# Side-chain preferences of a nanobody directed at a DUF1844 protein

The target is a bacterial DUF1844 domain-containing protein, and the sequence used here may be one domain of it. The site combines a helical surface with the target's N-terminal tail and a loop between helices.

Target sequence: MTDQPTTIDFSTFIFSLGSSALIYLGATPNPQTQKMEKNLDAARQNIEILDLLKEKTKGNLTEDEQKLMDNLLHSLRMNYVEAKNKEETKK

Starting nanobody (VHH): QVQLQESGGGLVQAGGSLRLSCTTSGFIDFIFSLSWFRQAPGEEREFVGAIRVLRSTTDYADSVKGRFTISRDNAKNTFYLQMNSLKTEDTAVYYCAALLVPHPFVSRPEQLQYWGQGTQVTVSS

A model of the two together, with the target as the first chain:
């Protein structure tokens, strides 16, 4: 019973957006290409989508959904700032 | 990047218990699932069980169901495999593996991205 189709729910949806942002931050390889696909503009866009979803779902998330949203955004924002700083210090 | 390291392996008598640990570091907030596999000499890696982090949902291979339990510590950086009622056929190298991207299938080793180096478990009669 280990390989079951996953039901799409809100937590899986926002986790997927976070995973995409992490790939665009250059923090982990794209699992399909196995290459680092750094693109800070795309990373920022995914983070902004998560911010928008957080605002549009205000008051409608379960406790677990809220914790996941907040943890993803916190981690992604920290990594984005770090990646942006590295880019600027190389210039 | 996620780094994984297993520990807690050793020699144990049949009927005994052992707890393995998988210590994680790096982007641990992005771990979607943590799986345990085992490999006996001359065999392919066999799925043992997995935990999907979002809801702490666990799945187990039929051969270990009821005897093995997967859990995660409060600090979220260590996963455990509690092995009870051990049998000689449980003898193997045990590996933990992680997936950072949501995927419906976590029991297939080709789907898993990060692997530990393994820890030996030997069950004597």
């Amino acid at each position: 019973m280990t390989d079951q189709p996953t039901t799409i729910d809100f937590s899986t949806f926002i986790f997927s957006l976070g995973s995409s942002a992490l790939i665009y931050l250059g923090a982990t390889p794209n699992p399909q290409t196995q290459k680092m696909e750094k693109n800070l503009d795309a990373a920022r866009q995914n983070i902004e989508i998560l911010d928008l979803l957080k605002e549009k779902t205000k008051g409608n998330l379960t406790e677990d959904e809220q914790k996941l949203m907040d943890n993803l955004l916190h981690s992604l924002r920290m990594n984005y700032v770090e990646a942006k700083n590295k880019e600027e210090t190389k210039k | 990047q996620v780094q994984l390291q297993e520990s807690g392996g050793g020699l144990v008598q049949a009927g005994g218990s052992l707890r393995l640990s998988c210590t994680t570091s790096g982007f641990i907030d992005f771990i979607f699932s943590l799986s345990w596999f085992r490999q006996a000499p001359g065999e392919e890696r066999e799925f043992v069980g997995a935990i999907r982090v979002l809801r702490s949902t666990t799945d187990y291979a039929d051969s270990v169901k009821g005897r093995f339990t997967i859990s995660r510590d409060n600090a979220k950086n260590t996963f455990y495999l509690q092995m009870n009622s051990l049998k000689t056929e449980d003898t193997a190298v045990y590996y933990c593996a992680a997936l950072l991207v949501p995927h419906p299938f976590v029991s297939r080793p080709e789907q898993l991205q990060y692997w530990g180096q393994g820890t030996q478990v030997t069950v004597s009669s």

All structures and binding outcomes come from a structure prediction model, and none is measured. Residues are numbered sequentially along each chain, not by an antibody scheme. Substitutions are always in the nanobody, whose binding loops are CDR1, CDR2 and CDR3. Each variant is built on and compared with the current lead, initially the starting design.

## The helical surface and its edges

The first variant combines F to S at position 32 in CDR1 with L to F at position 100 in CDR3. F32 rests against target F15, and the backbone of L100 hydrogen-bonds to target S19. Computed binding goes down. No reliable pose emerges, so lost aromatic packing is only a possible cause.

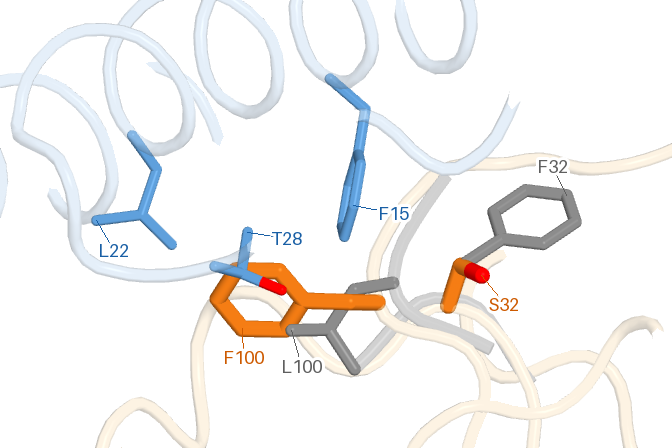
F to S at position 32 and L to F at position 100, with old side chains in gray, new ones in orange, and target F15, L22 and T28 in blue. In every panel, a dashed line is a polar contact in that particular model; the text goes by what most predictions agree on, which may be fewer bonds.

D to Q at position 29 replaces a CDR1 aspartate that hydrogen-bonds to target S75. The predicted effect is neutral, and the aspartate stays. Glutamine keeps the bond and also packs against the serine, while binder R52 and P104 gain contacts with the target's tail. These additions bring no evident benefit.

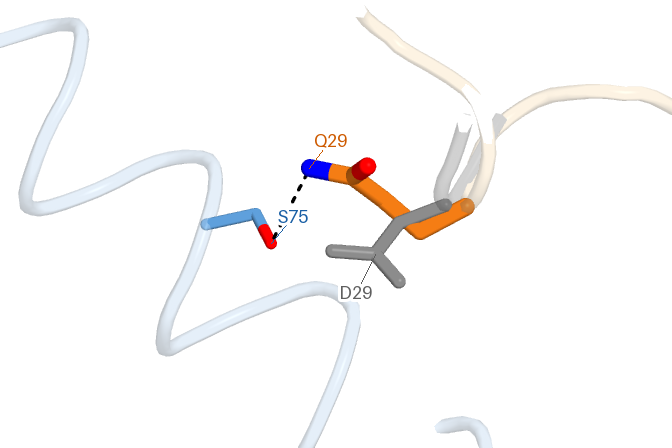
D to Q at position 29, beside target S75.

Next, L to M at position 54 accompanies R to Y at position 108. L54, in CDR2, lies against target S11, T12, F15 and L68, while R108, in CDR3, forms a salt bridge with target D3. Computed binding is about level, and neither substitution is kept. Methionine, similarly hydrophobic, covers the same patch, and tyrosine trades the salt bridge for contact with target M1. Binder R52 now pairs with target D3, which may compensate.

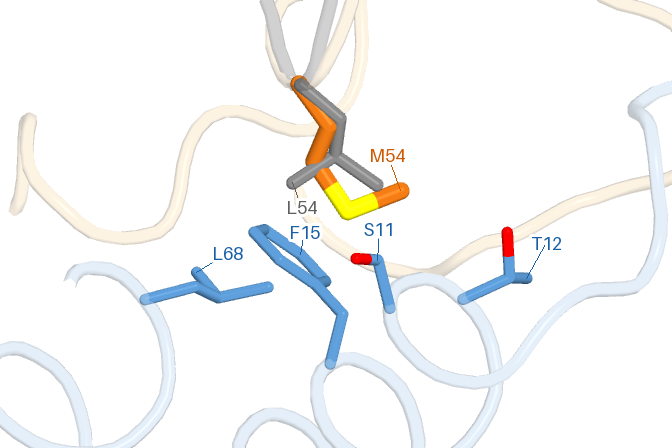
L to M at position 54, with target S11, T12, F15 and L68.

F to S at position 27 is paired with L to V at position 100. The F27 ring, in CDR1, contacts target L22, A27 and N79, and L100 bonds to target S19 through its backbone. The predicted effect is negative. The complex cannot be modelled with confidence. Serine is probably too small and polar to replace the ring, although the valine may also contribute.

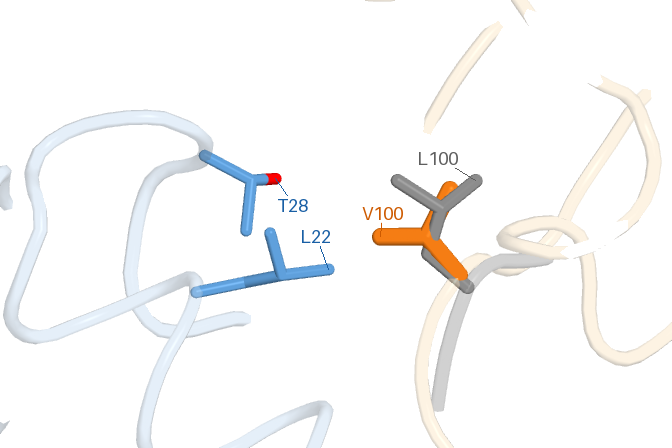
L to V at position 100, near target L22 and T28.

Two CDR3 hydroxyl groups are involved in S to N at position 107 and Y to F at position 114. S107 hydrogen-bonds to target T2 and D3, and Y114 to target T28. Computed binding hardly moves, so the current lead stands. Asparagine still bonds to target D3, whereas phenylalanine only grazes target T28. The tyrosine's hydrogen bond therefore seems dispensable in this setting.

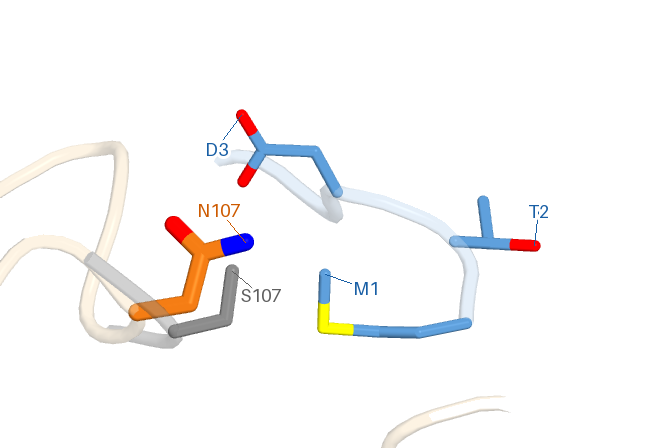
S to N at position 107, with target M1, T2 and D3.

Another variant carries L to Y at position 54 and Q to V at position 113. L54 occupies the patch around target F15, while Q113, in CDR3, only brushes target T28, P29 and P31. Computed binding goes down. The pose is uncertain, but since methionine is tolerated at position 54, a rigid tyrosine ring may be too bulky there. An effect of the valine cannot be excluded.

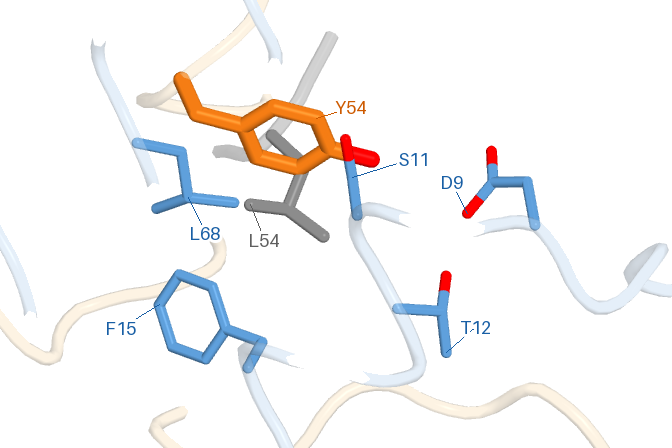
L to Y at position 54, with target D9, S11, T12, F15 and L68.

D to E at position 29 and Y to H at position 114 alter the hydrogen-bond partners of target S75 and T28, respectively. The predicted effect is positive, and this variant becomes the current lead. Both new residues keep those bonds and add packing against the same partners. Binder L100 and V101 also gain contacts with target L22 and S19, respectively, though binder L54 loses target S11. A closer polar fit may explain the gain, but glutamine makes similar contacts at position 29 without benefit, and neither substitution can be credited alone.

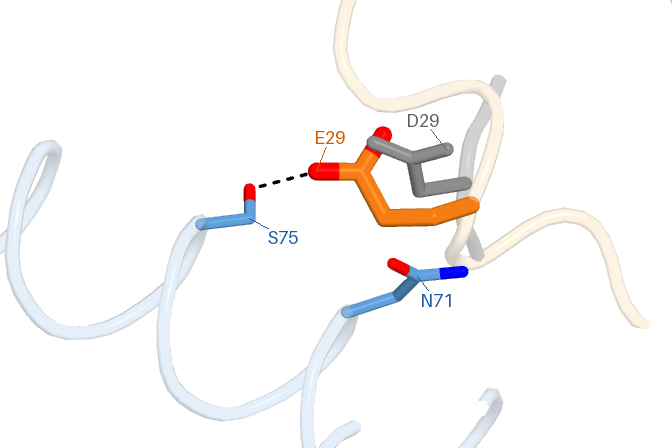
D to E at position 29, near target N71 and S75.

F to W at position 27 and F to I at position 32 change two CDR1 rings together. In the current lead, F27 meets target L22, A27 and N79, and F32 meets target T6 and F15. Computed binding goes down sharply. With no dependable pose, the cause remains open: tryptophan may overfill its site, and branched isoleucine may pack poorly where a flat ring fits.

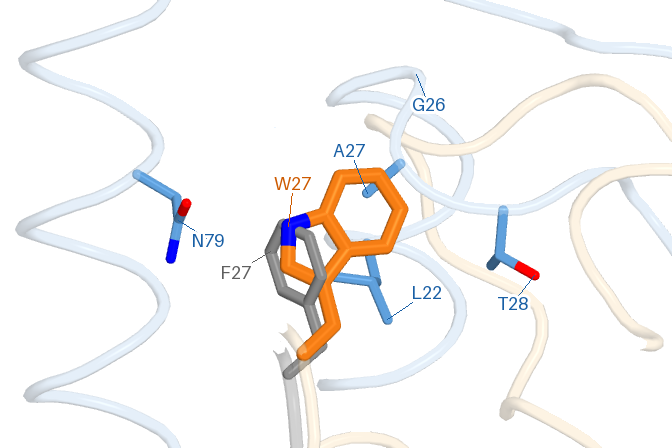
F to W at position 27, with the variant laid onto the earlier design's pose beside target L22, G26, A27, T28 and N79.

F to S at position 30 comes with L to F at position 99. F30, in CDR1, sits among target G18, L22, L72, S75 and L76, whereas L99, in CDR3, scarcely reaches target P31. The predicted effect is strongly negative. The nanobody can no longer be placed confidently. Removing a ring from a leucine-rich surface spanning two helices is the likelier cause, though it is not tested alone.

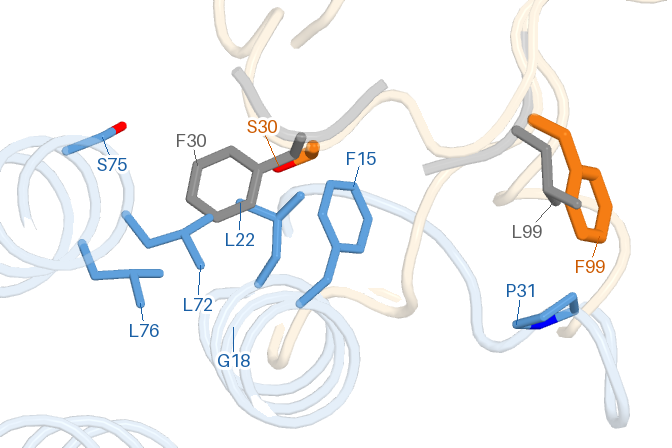
F to S at position 30 and L to F at position 99, laid onto the earlier design's pose with target F15, G18, L22, P31, L72, S75 and L76.

## CDR3 along the target's helix, loop and tail

V to T at position 101 is combined with L to Y at position 112, both in CDR3. V101 touches target S19, I23 and P31, while L112 has no consistent partner on the target. Computed binding goes up markedly, making this the current lead. Threonine stays against target P31 and hydrogen-bonds to target S19, the tyrosine lightly touches target Q34, and binder R52 gains a bond to target T6. Threonine plausibly helps by offering the serine a hydroxyl while keeping valine's shape, although the tyrosine's share is unknown.

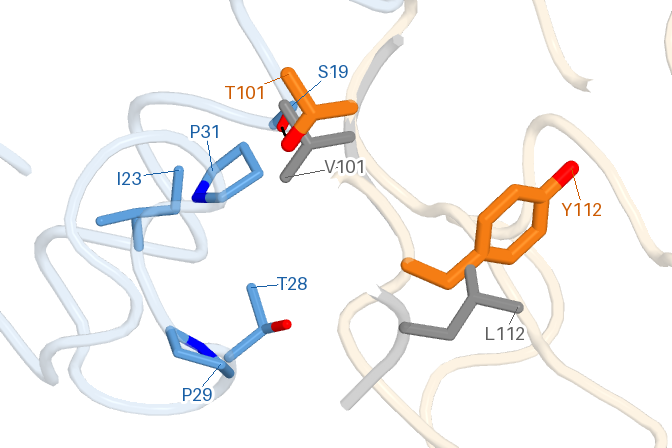
V to T at position 101 and L to Y at position 112, with target S19, I23, T28, P29 and P31.

The next pair is F to H at position 32 and F to R at position 105. F32 contacts target T6 and F15, and F105, in CDR3, lies along target D3, Q4 and P5. The predicted effect is large and negative. Histidine still touches target F15 and bonds to target S19, and arginine forms a salt bridge with target D3. However, binder R52 loses its links to target D3 and T6. The new polar contacts may displace existing ones while giving up hydrophobic packing.

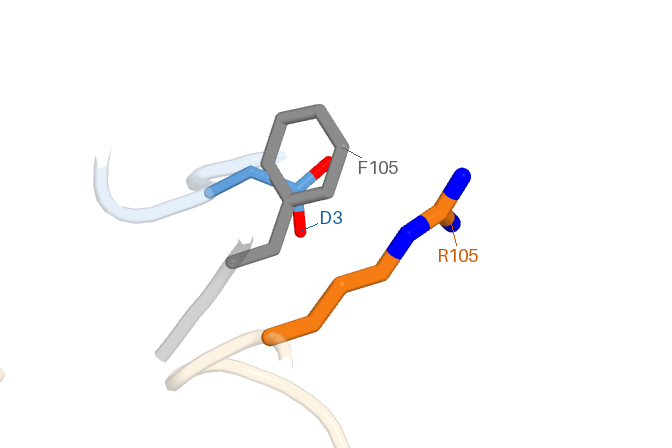
F to R at position 105 beside target D3, with the old binder laid onto the new pose.

L to N at position 54 and F to V at position 105 affect the leucine on target S11 and F15 and the ring along target D3 to P5. Computed binding goes down steeply. Of these partners, asparagine retains only F15 and valine only D3, and binder R52 again loses its bonds to the tail. Reduced nonpolar coverage at either site could be responsible.

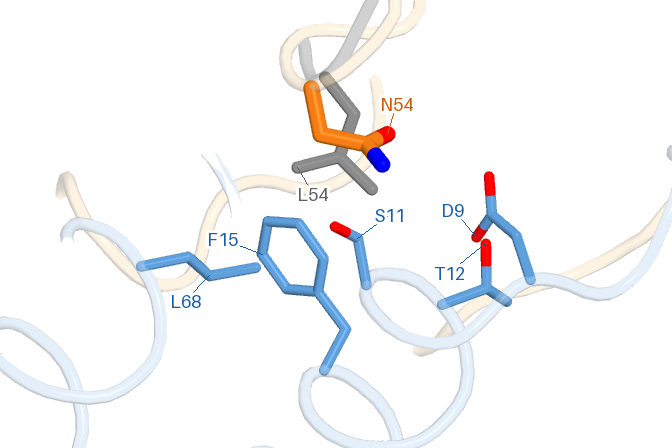
L to N at position 54, with target D9, S11, T12, F15 and L68.

Also in CDR3, P to L at position 104 joins Q to I at position 111. The backbone of P104 hydrogen-bonds to target T6, and Q111 bonds to target Q32. The predicted effect is positive, and both substitutions are carried forward. Leucine preserves the backbone bonds and packs against target P5 and I8, while isoleucine gives up the glutamine's bond and only skims target P31 and Q34. Added hydrophobic contact with the tail is a likely explanation, though the two changes are not separated.

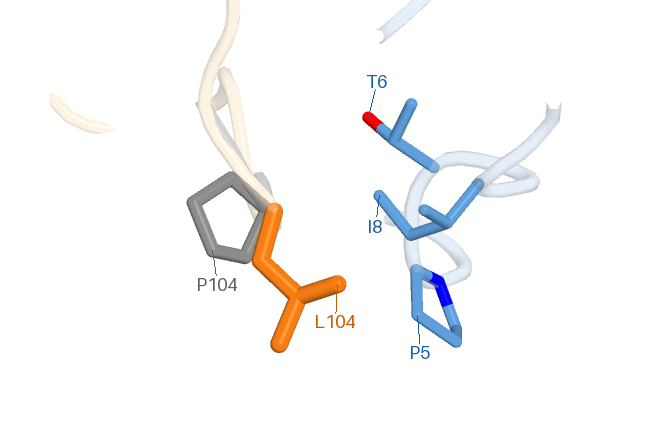
P to L at position 104, with target P5, T6 and I8.

H to F at position 103 is a single substitution at a residue that touches target P31 and bonds through its backbone to target T6. Computed binding goes up, and the variant becomes the current lead. Phenylalanine keeps both contacts and also reaches target Q32, while binder R55 gains a bond to target T7. The larger, less polar ring probably suits this proline-containing loop better.

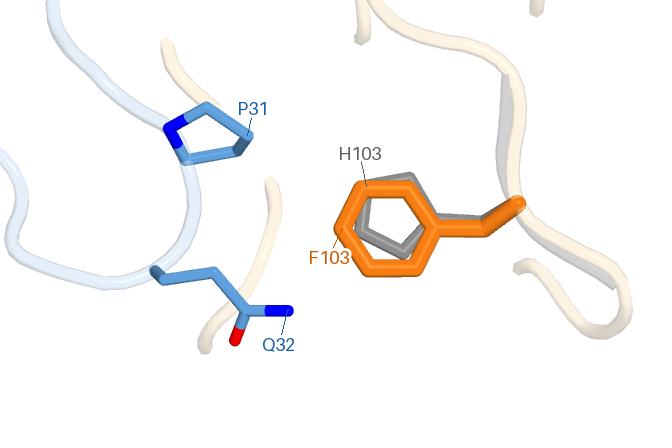
H to F at position 103, beside target P31 and Q32.

## CDR1 contacts and the N-terminal tail

F to R at position 32 replaces the ring lying against target T6 and F15. The predicted effect is strongly negative. No trustworthy pose is obtained, but here the loss belongs to one substitution. A need for a nonpolar aromatic side chain would fit both this result and those of the serine, isoleucine and histidine variants.

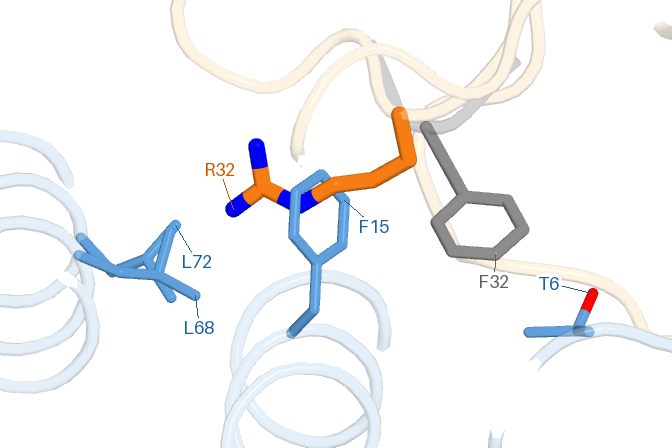
F to R at position 32, laid onto the earlier design's pose with target T6, F15, L68 and L72.

E to I at position 29 is tested with F to R at position 105. E29 bonds to and packs against target S75, and F105 covers target D3, Q4 and P5. Computed binding goes down. Isoleucine, whose side chain cannot hydrogen-bond, contacts target N71 instead, and arginine touches target D3 and P5 without a salt bridge. Either the missing bond or the missing ring could account for the decline.

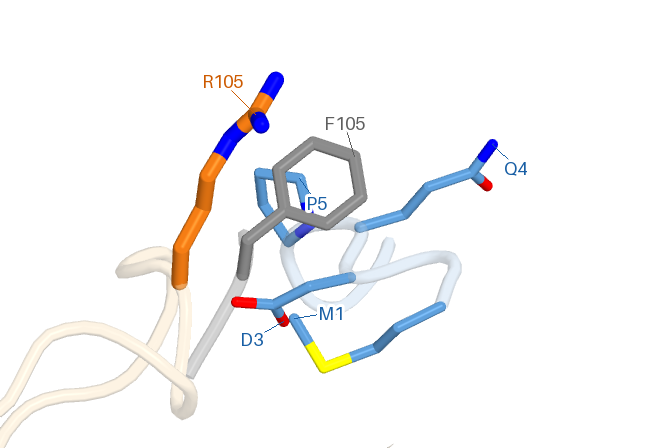
F to R at position 105, with target M1, D3, Q4 and P5.

## The interface as a whole

The best design is the variant that introduces H to F at position 103. It also carries E29, T101, L104, I111, Y112 and H114, and its computed binding is far above that of the starting design.

Its sequence is: QVQLQESGGGLVQAGGSLRLSCTTSGFIEFIFSLSWFRQAPGEEREFVGAIRVLRSTTDYADSVKGRFTISRDNAKNTFYLQMNSLKTEDTAVYYCAALLTPFLFVSRPEIYQHWGQGTQVTVSS

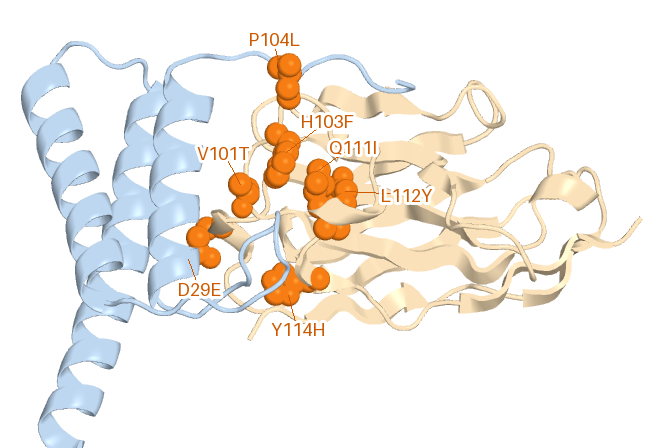
The whole final complex, with the target in pale blue, the nanobody in pale orange, and side chains that differ from the start as orange spheres.

On the target's helices, the predictions favor phenylalanines at binder positions 27, 30 and 32 and a leucine or methionine at 54, together covering the hydrophobic surface around target F15 and L22. The evidence is firmest for position 32, since the others change only in pairs. Beside this surface, the favored residues offer hydrogen bonds to target hydroxyls: glutamate at 29 for target S75, threonine at 101 for target S19 and histidine at 114 for target T28.

Along the target's tail and loop, the predictions favor hydrophobic CDR3 residues, namely F103, L104 and F105, with backbone bonds to target T6 and the salt bridge from binder R52 to target D3 intact. Binder positions 107 and 108 appear more tolerant. The predictions argue against replacing the CDR1 phenylalanines, placing tyrosine or asparagine at 54 or isoleucine at 29, and exchanging the ring at 105 for valine or arginine, even where a new salt bridge can form.